Q: How does a binder grip a site made mostly of beta strands, where aromatic rings and cysteines lie among charged and polar side chains? The target is a DUF4279 domain-containing protein from Eubacteriales, possibly just one domain of it, and the binder is a nanobody.

Target: MKQFCIQMIDFRVTSTWWKRLVKHFIKPGDAFEIRCWKEEVAEITEATFYGETVEDKNEVSIKGKITSELLDLLLEEPLDKDIYNKMTRFFTVNVKNGACDFCSAHYGTEMYIGVVSNEDLTFCEQIMQEYGDSFSIHIYESL

Starting nanobody: QVQLVESGGGLVQPGRSLRLSCAASGYSISSSFMAWYRQAPGKQRELVASIFVFGTTDYADSVKGRFTISRDNGKNTVYLQMNSLKPEDTAVYYCNVVFRDYWGQGTQVTVSS

A model of the two together, with the target as the first chain:
């Protein structure tokens, strides 16, 4: 499995890259985990409609199955986007299926994708090539 | 503000064990690629162990089978269990968030008779 690692450098980029990767890898029925800081009450409240909550020391974890409604919510622009550069409203979005392990971290400013197929790796490379030095990109081989 | 604080270093005899901790604040280690690096006097900083976001681990050849990286997401803490310590393991050990270039202050490990 290869691990495609994306780190935003230029905070002026839009969420288009993020949405393209999410739409490609995440499907209704996939297992998800959303993580929020405990202080993010609005985000926790929204996420709990889609899954079961587990509290950690500083974060809340919400786990369930991706629905079409949840996917639409993930793809909405955050209300405070102009004040804080966010690709999505949720601090962490983890998704797992037969094709990938997917993590959108720190409101989507970091993304980690463990891909099974070379076709999916090529797709990621092609998208991120469009953005040049706006991102730091690393690919790792993992077992 | 991101902080990484290493602890658990010390002076130990060869063959003994230490467990290093890296407590994070202002950053979530559950969603991060984390690593331990070390730097001995007069040498370049070298990767020791890493733990990928999805739990896969990797180790430098010099520590394979002796060191184990792990994390506790509930405590927002990364660990390095160091067994069968050798004088060659003497270094300052640093916790690092890979790709964000966030570093802790380091913790000294000294392995000596």
């Amino acid at each position: 499995m290869k691990q495609f690692c994306i780190q935003m450098i230029d905070f002026r980029v839009t969420s288009t890259w993020w949405k393209r990767l999410v739409k490609h890898f995440i499907k209704p029925g996939d297992a998800f985990e959303i993580r929020c800081w405990k202080e993010e009450v609005a985000e926790i409240t929204e996420a709990t409609f889609y899954g079961e909550t587990v509290e950690d020391k500083n974060e809340v974890s919400i786990k369930g199955k991706i629905t079409s409604e949840l996917l639409d919510l993930l793809l909405e622009e955050p209300l405070d986007k102009d004040i804080y550069n966010k690709m999505t409203r949720f601090f962490t979005v983890n998704v797992k299926n037969g094709a990938c392990d997917f993590c959108s971290a720190h409101y989507g400013t970091e993304m980690y994708i463990g891909v099974v197929s070379n076709e999916d790796l090529t797709f990621c490379e092609q998208i991120m090539q469009e953005y040049g030095d706006s991102f730091s990109i690393h690919i790792y081989e993992s077992l | 503000q991101v902080q990484l604080v290493e602890s658990g270093g010390g002076l130990v005899q060869p063959g003994r064990s230490l467990r290093l901790s890296c407590a994070a604040s202002g950053y979530s280690i559950s969603s991060s690629f984390m690593a331990w690096y070390r730097q001995a006097p007069g040498k370049q900083r070298e990767l020791v162990a890493s733990i990928f976001v999805f739990g896969t681990t990797d180790y430098a050849d010099s520590v394979k089978g002796r060191f184990t990286i792990s994390r506790d997401n509930g405590k927002n803490t990364v660990y390095l269990q160091m067994n069968s310590l050798k004088p060659e393991d003497t270094a300052v050990y640093y916790c690092n968030v890979v790709f964000r270039d966030y570093w802790g202050q380091g913790t000294q490990v000294t392995v000596s008779s």

A: It must cover the greasy surfaces while giving buried polar groups a partner. In sequential numbering, the binder's CDR1 lies by target W37, E59 and H106, CDR2 reaches target C103 and Y112, and CDR3 meets target H138 and E110. All structures and outcomes here are a model's predictions, unverified by experiment.

Q: How do you rate the first candidate, binder edits S28→R/F33→Y/R100→S?

A: Harmful, by prediction, so the starting design remains the baseline. Binder S28 sits against target W37 and F91 and hydrogen-bonds to E59, binder F33 touches target Y140, and binder R100 forms a salt bridge with target E110. The candidate has no reliable pose, leaving the cause open.

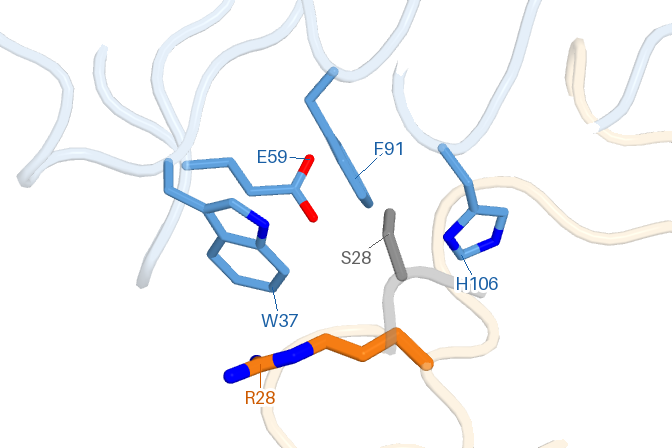
S28→R near target W37, E59, F91 and H106, with the old side chain gray, the new one orange and target residues blue. These views use one predicted model apiece and draw its polar contacts as dashes; a bond that most other predictions lack is treated as absent in the text.

Q: Does S31→F/R100→T impair binding?

A: No, predicted binding is about the same, and the baseline stays. In CDR1, F31 trades serine's hydrogen bond to target T92 for contact with R35, T92 and N94. In CDR3, T100 gives up the salt bridge and touches target Q7. Gains and losses may cancel.

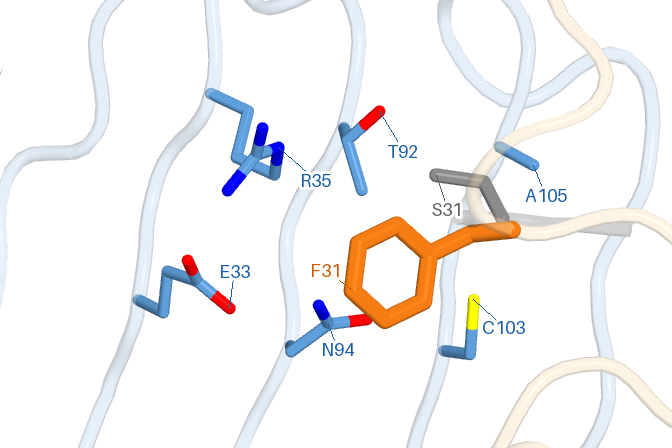
S31→F with target R35, T92, N94 and A105.

Q: Does F52→I/F99→Y cost us anything?

A: No, it is predicted to gain binding and becomes the baseline. In CDR2, I52 keeps phenylalanine's contact with target Q3 and swaps C5 for Y140. Binder Y99 touches less than F99 did, retaining target C5 and H138. New hydrogen bonds join binder S30 to target E59 and binder S50 to target Y140, so the loops may settle better, though neither edit can be credited alone.

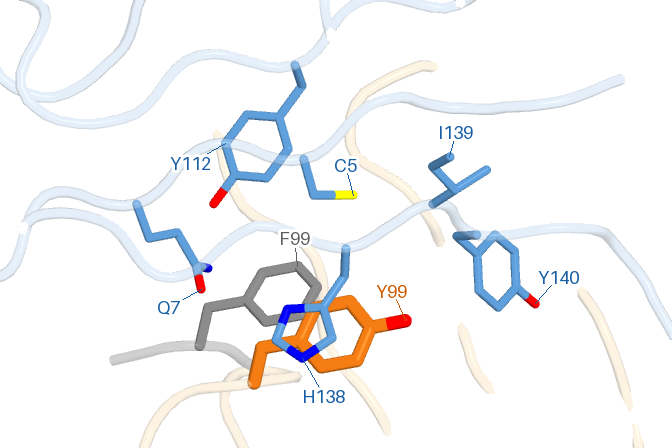
F99→Y with target C5, Y112, H138 and Y140.

Q: Is binding better after S30→I/V98→I?

A: It is predicted to be far worse, and both are dropped. In the baseline, binder S30 touches target R35 and bonds to E59, while the backbone of binder V98 bonds to target Q7. Isoleucine removes a hydroxyl at one position and adds bulk at the other, but no dependable pose shows which matters.

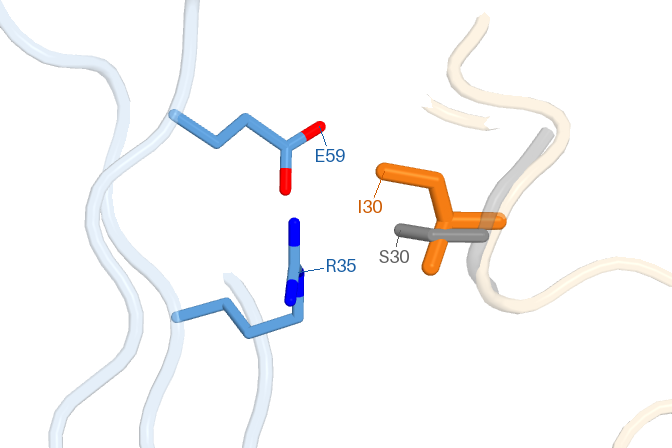
S30→I beside target R35 and E59.

Q: Your verdict on F54→L/R100→S: tighter, looser or the same?

A: Much looser, the model says, with no convincing pose; the baseline holds. Binder F54 spreads across target Q3, D101, F102, C103, Y112 and I113, which leucine may cover poorly. Serine also removes the charge at binder 100, although the threonine candidate managed without it.

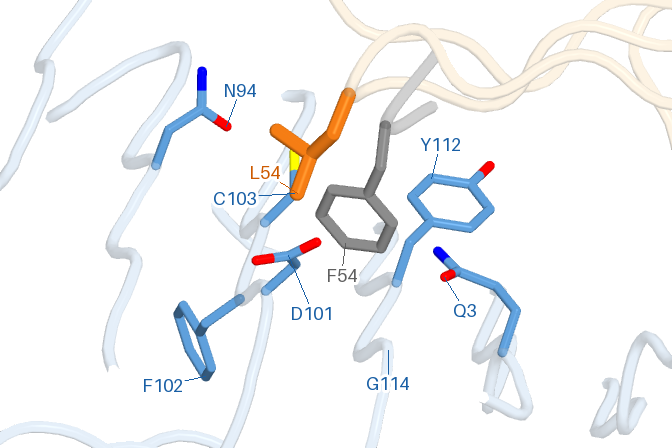
F54→L among target Q3, D101, F102, C103 and Y112.

Q: What does Y27→K/D58→L do to the interaction?

A: It loosens it greatly in the prediction, so neither is kept. Binder Y27 rests on target H106 and hydrogen-bonds to E110. Binder D58, in CDR2, bonds to target Y140 and the backbone of L143. Lysine lacks the ring and leucine cannot make those side-chain bonds, but their placement is unresolved.

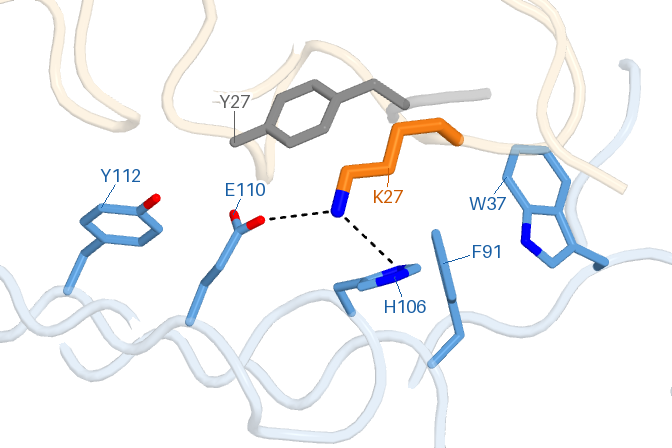
Y27→K near target H106 and E110.

Q: How do you rate F33→Y/I52→L?

A: Very harmful, most likely, and the baseline stands. Binder F33 and I52 both lean on target Y140, with F33 also touching C5 and I52 touching Q3. An added hydroxyl or shifted branch could crowd this shared spot, though the model finds no firm arrangement to confirm that.

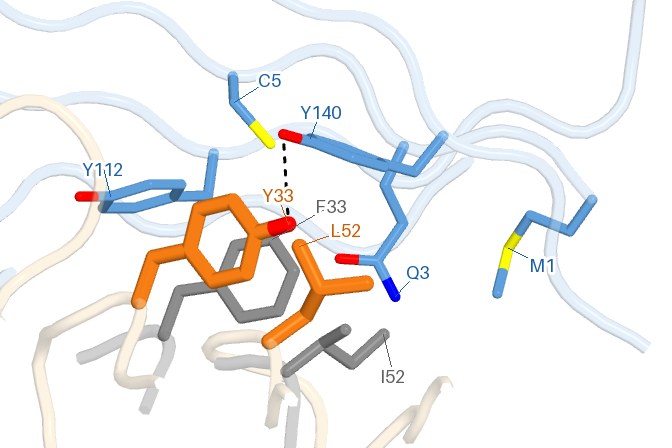
F33→Y/I52→L around target Q3, C5 and Y140.

Q: Does Y99→F/R100→P impair binding?

A: Yes, predicted binding falls, and both are discarded. Binder F99 reaches more of the target than tyrosine, adding Y112 and Y140 among others. However, P100 loses the salt bridge to target E110, binder S50 loses its bond to target Y140, and binder D72 nears the like-charged target D56. Wider contact need not mean a better fit.

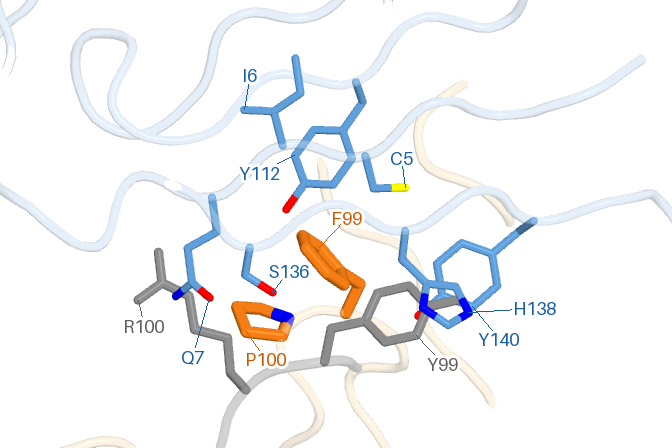
Y99→F/R100→P with target C5, Q7, Y112, H138 and Y140.

Q: Does S28→D/D58→L cost us anything?

A: Yes, a large predicted loss, leaving the baseline unchanged. Aspartate would put a negative charge where binder S28 bonds to target E59, and leucine again removes the polar contacts of binder D58. Repulsion is plausible, but no trustworthy pose supports it.

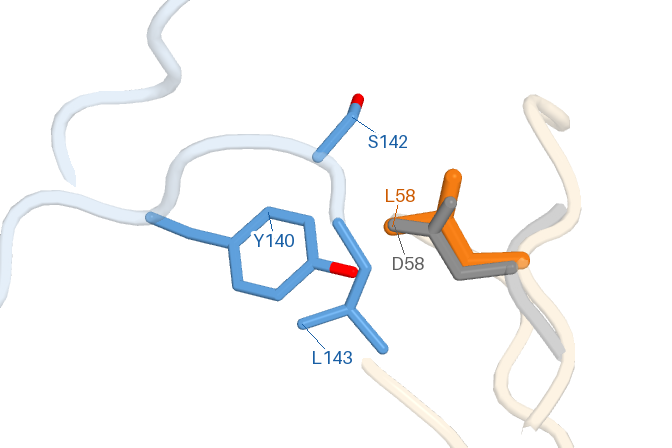
D58→L by target Y140, S142 and L143, with the variant laid onto the earlier design's pose.

Q: Is binding better after S28→T/Y99→L?

A: No, it is expected to be far worse, so we keep the baseline. Threonine adds a methyl where binder S28 meets target W37 and F91, and leucine removes the ring lying against target C5 and H138. Either could spoil the fit; the candidate has no settled pose.

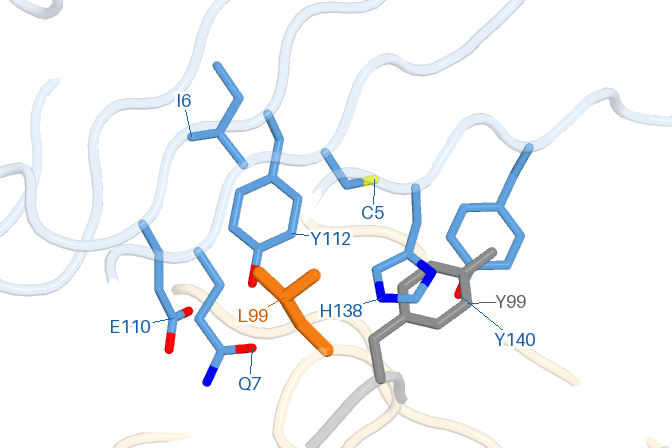
Y99→L with target C5, Y112, H138 and Y140.

Q: And your verdict on S30→I/F33→N?

A: Tighter, by prediction, and this is the new baseline. Binder I30 keeps contact with target R35 but gives up the bond to E59. Binder N33 leaves the ring's contacts with target C5 and Y140, instead hydrogen-bonding to Q3 and touching Y112. A small amide may suit this partly polar spot. Since S30→I is tolerated here, suspicion for its earlier loss shifts toward V98→I.

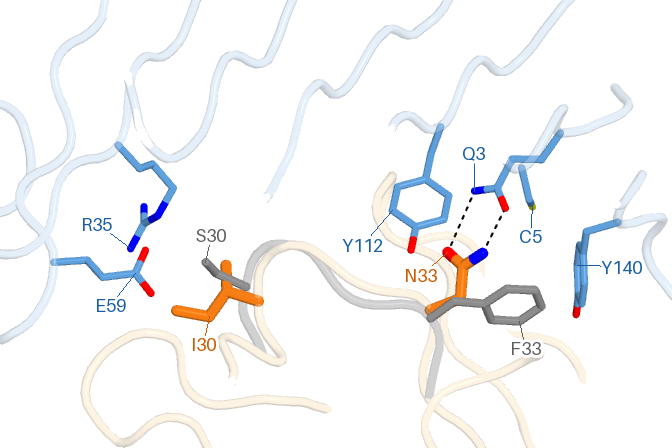
S30→I/F33→N with target Q3, R35, E59 and Y112.

Q: What does F54→Y/Y99→M do to the interaction?

A: It loosens it sharply in the model, and neither carries forward. Binder 54 gains a hydroxyl that may not fit by target F102 and I113, while binder 99 loses its ring against target H138. With the pose uncertain, these effects cannot be separated.

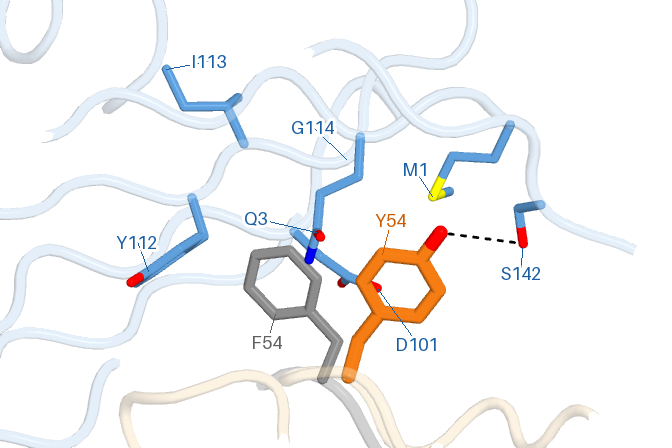
F54→Y near target Q3, D101, Y112 and I113.

Q: How do you rate S32→A/D58→G/Y59→F?

A: Beneficial, most likely, and it becomes the baseline. Binder 32 has no steady target contact either way, and binder 59 only grazes target L143 before and after. G58 gives up aspartate's contact with target S142 and its bond to the L143 backbone. The contacts do not explain the gain, but they suggest that aspartate is dispensable.

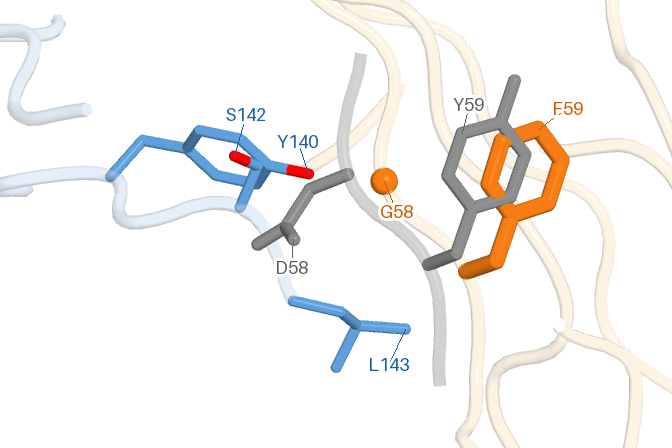
D58→G/Y59→F beside target Y140, S142 and L143.

Q: Does Y27→H/S28→T/V98→M impair binding?

A: Yes, severely in the prediction, so the baseline stays. The binder shifts position. Its H27 meets target W37 instead of H106 and E110, and its T28 loses serine's bonds to target E59 and H106. Binder M98 touches target Y112, without valine's Y140 contact or backbone bond to Q7. The original residues probably help align the loops.

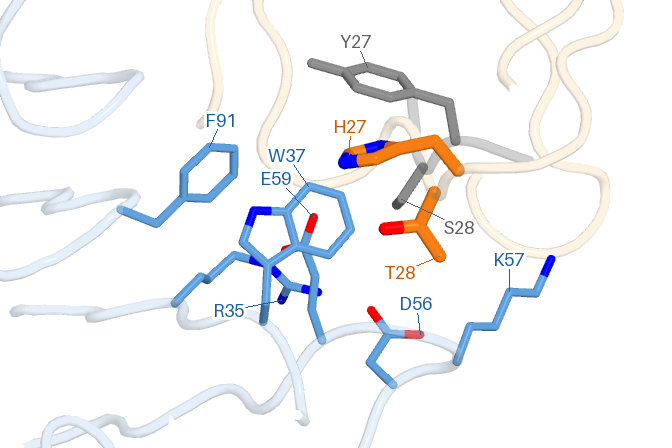
Y27→H/S28→T near target R35, W37, E59 and F91, with the old binder laid onto the new pose.

Q: Does Y27→D/V98→I cost us anything?

A: Yes, much of the predicted binding, and both are dropped. Aspartate replaces binder Y27's hydrogen-bond donor with a negative charge near target E110. Isoleucine may crowd target Y140 or disturb the backbone bond to Q7. No clear pose emerges, so both reasons are inferences.

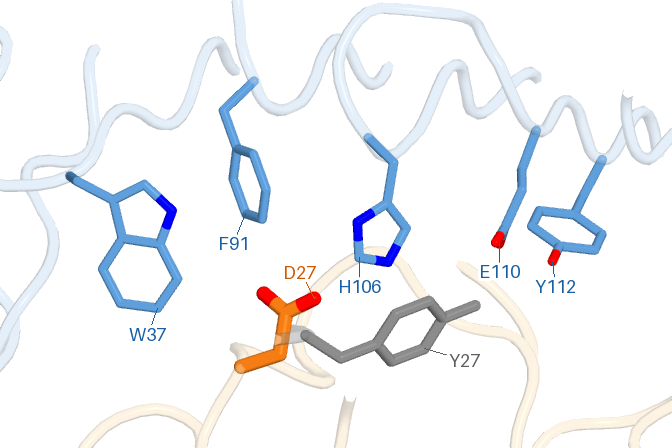
Y27→D near target H106, E110 and Y112.

Q: Is binding better after V53→S/F54→T?

A: No, it is predicted to be far worse, and the baseline remains. Binder V53 and F54 together cover target C103 and Y112. Small polar replacements would probably leave that patch exposed, though the model cannot place this candidate reliably.

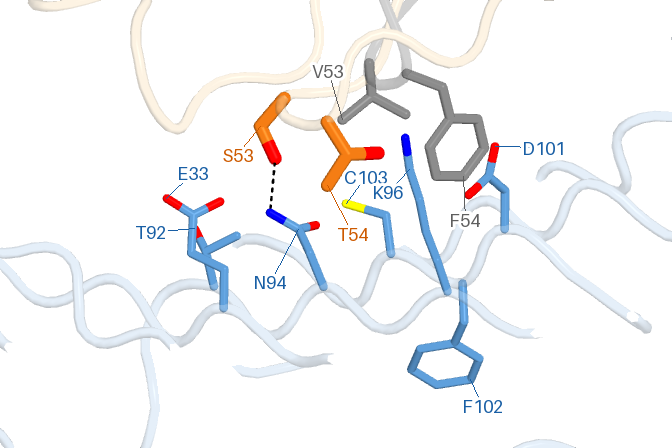
V53→S/F54→T near target D101, F102 and C103.

Q: Which design comes out best?

A: The one carrying S30→I/S32→A/F33→N/F52→I/D58→G/Y59→F/F99→Y. It is predicted to bind far better than the start, with moderate confidence in its interface.

Final nanobody: QVQLVESGGGLVQPGRSLRLSCAASGYSIISANMAWYRQAPGKQRELVASIIVFGTTGFADSVKGRFTISRDNGKNTVYLQMNSLKPEDTAVYYCNVVYRDYWGQGTQVTVSS

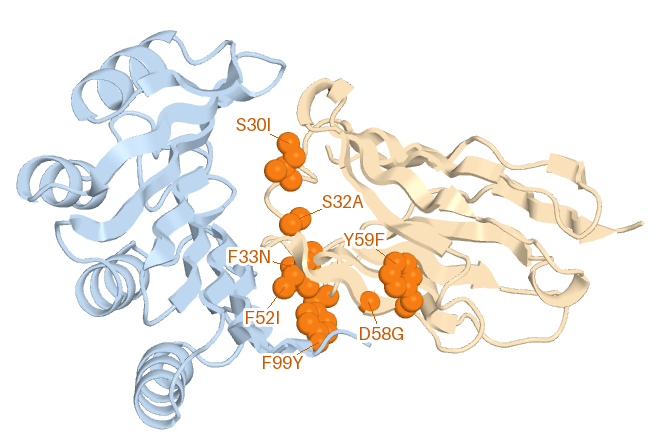
The final complex, with the target pale blue, the binder pale orange and side chains differing from the start as orange spheres.

Q: What does this target want from a binder?

A: The predictions favor a hydrophobic core: binder V53 and F54 over target C103 and Y112, I52 and V98 against target Y140, and an aromatic Y99 on target C5 and H138. Around it they favor well-placed hydrogen bonds: binder Y27 to target E110, a small S28 to E59, N33 to Q3 and S50 to Y140. Binder R100 pairs with target E110, though one candidate holds level without it. The best design also has isoleucine at binder 30 and glycine at 58.

They disfavor candidates with charges at binder 27 or 28, threonine at 28, tyrosine at 33, replacements for F54, leucine at 58, larger residues at 98 or no ring at 99. Every edit comes with others, so these preferences are clearer for the combinations than for any single residue.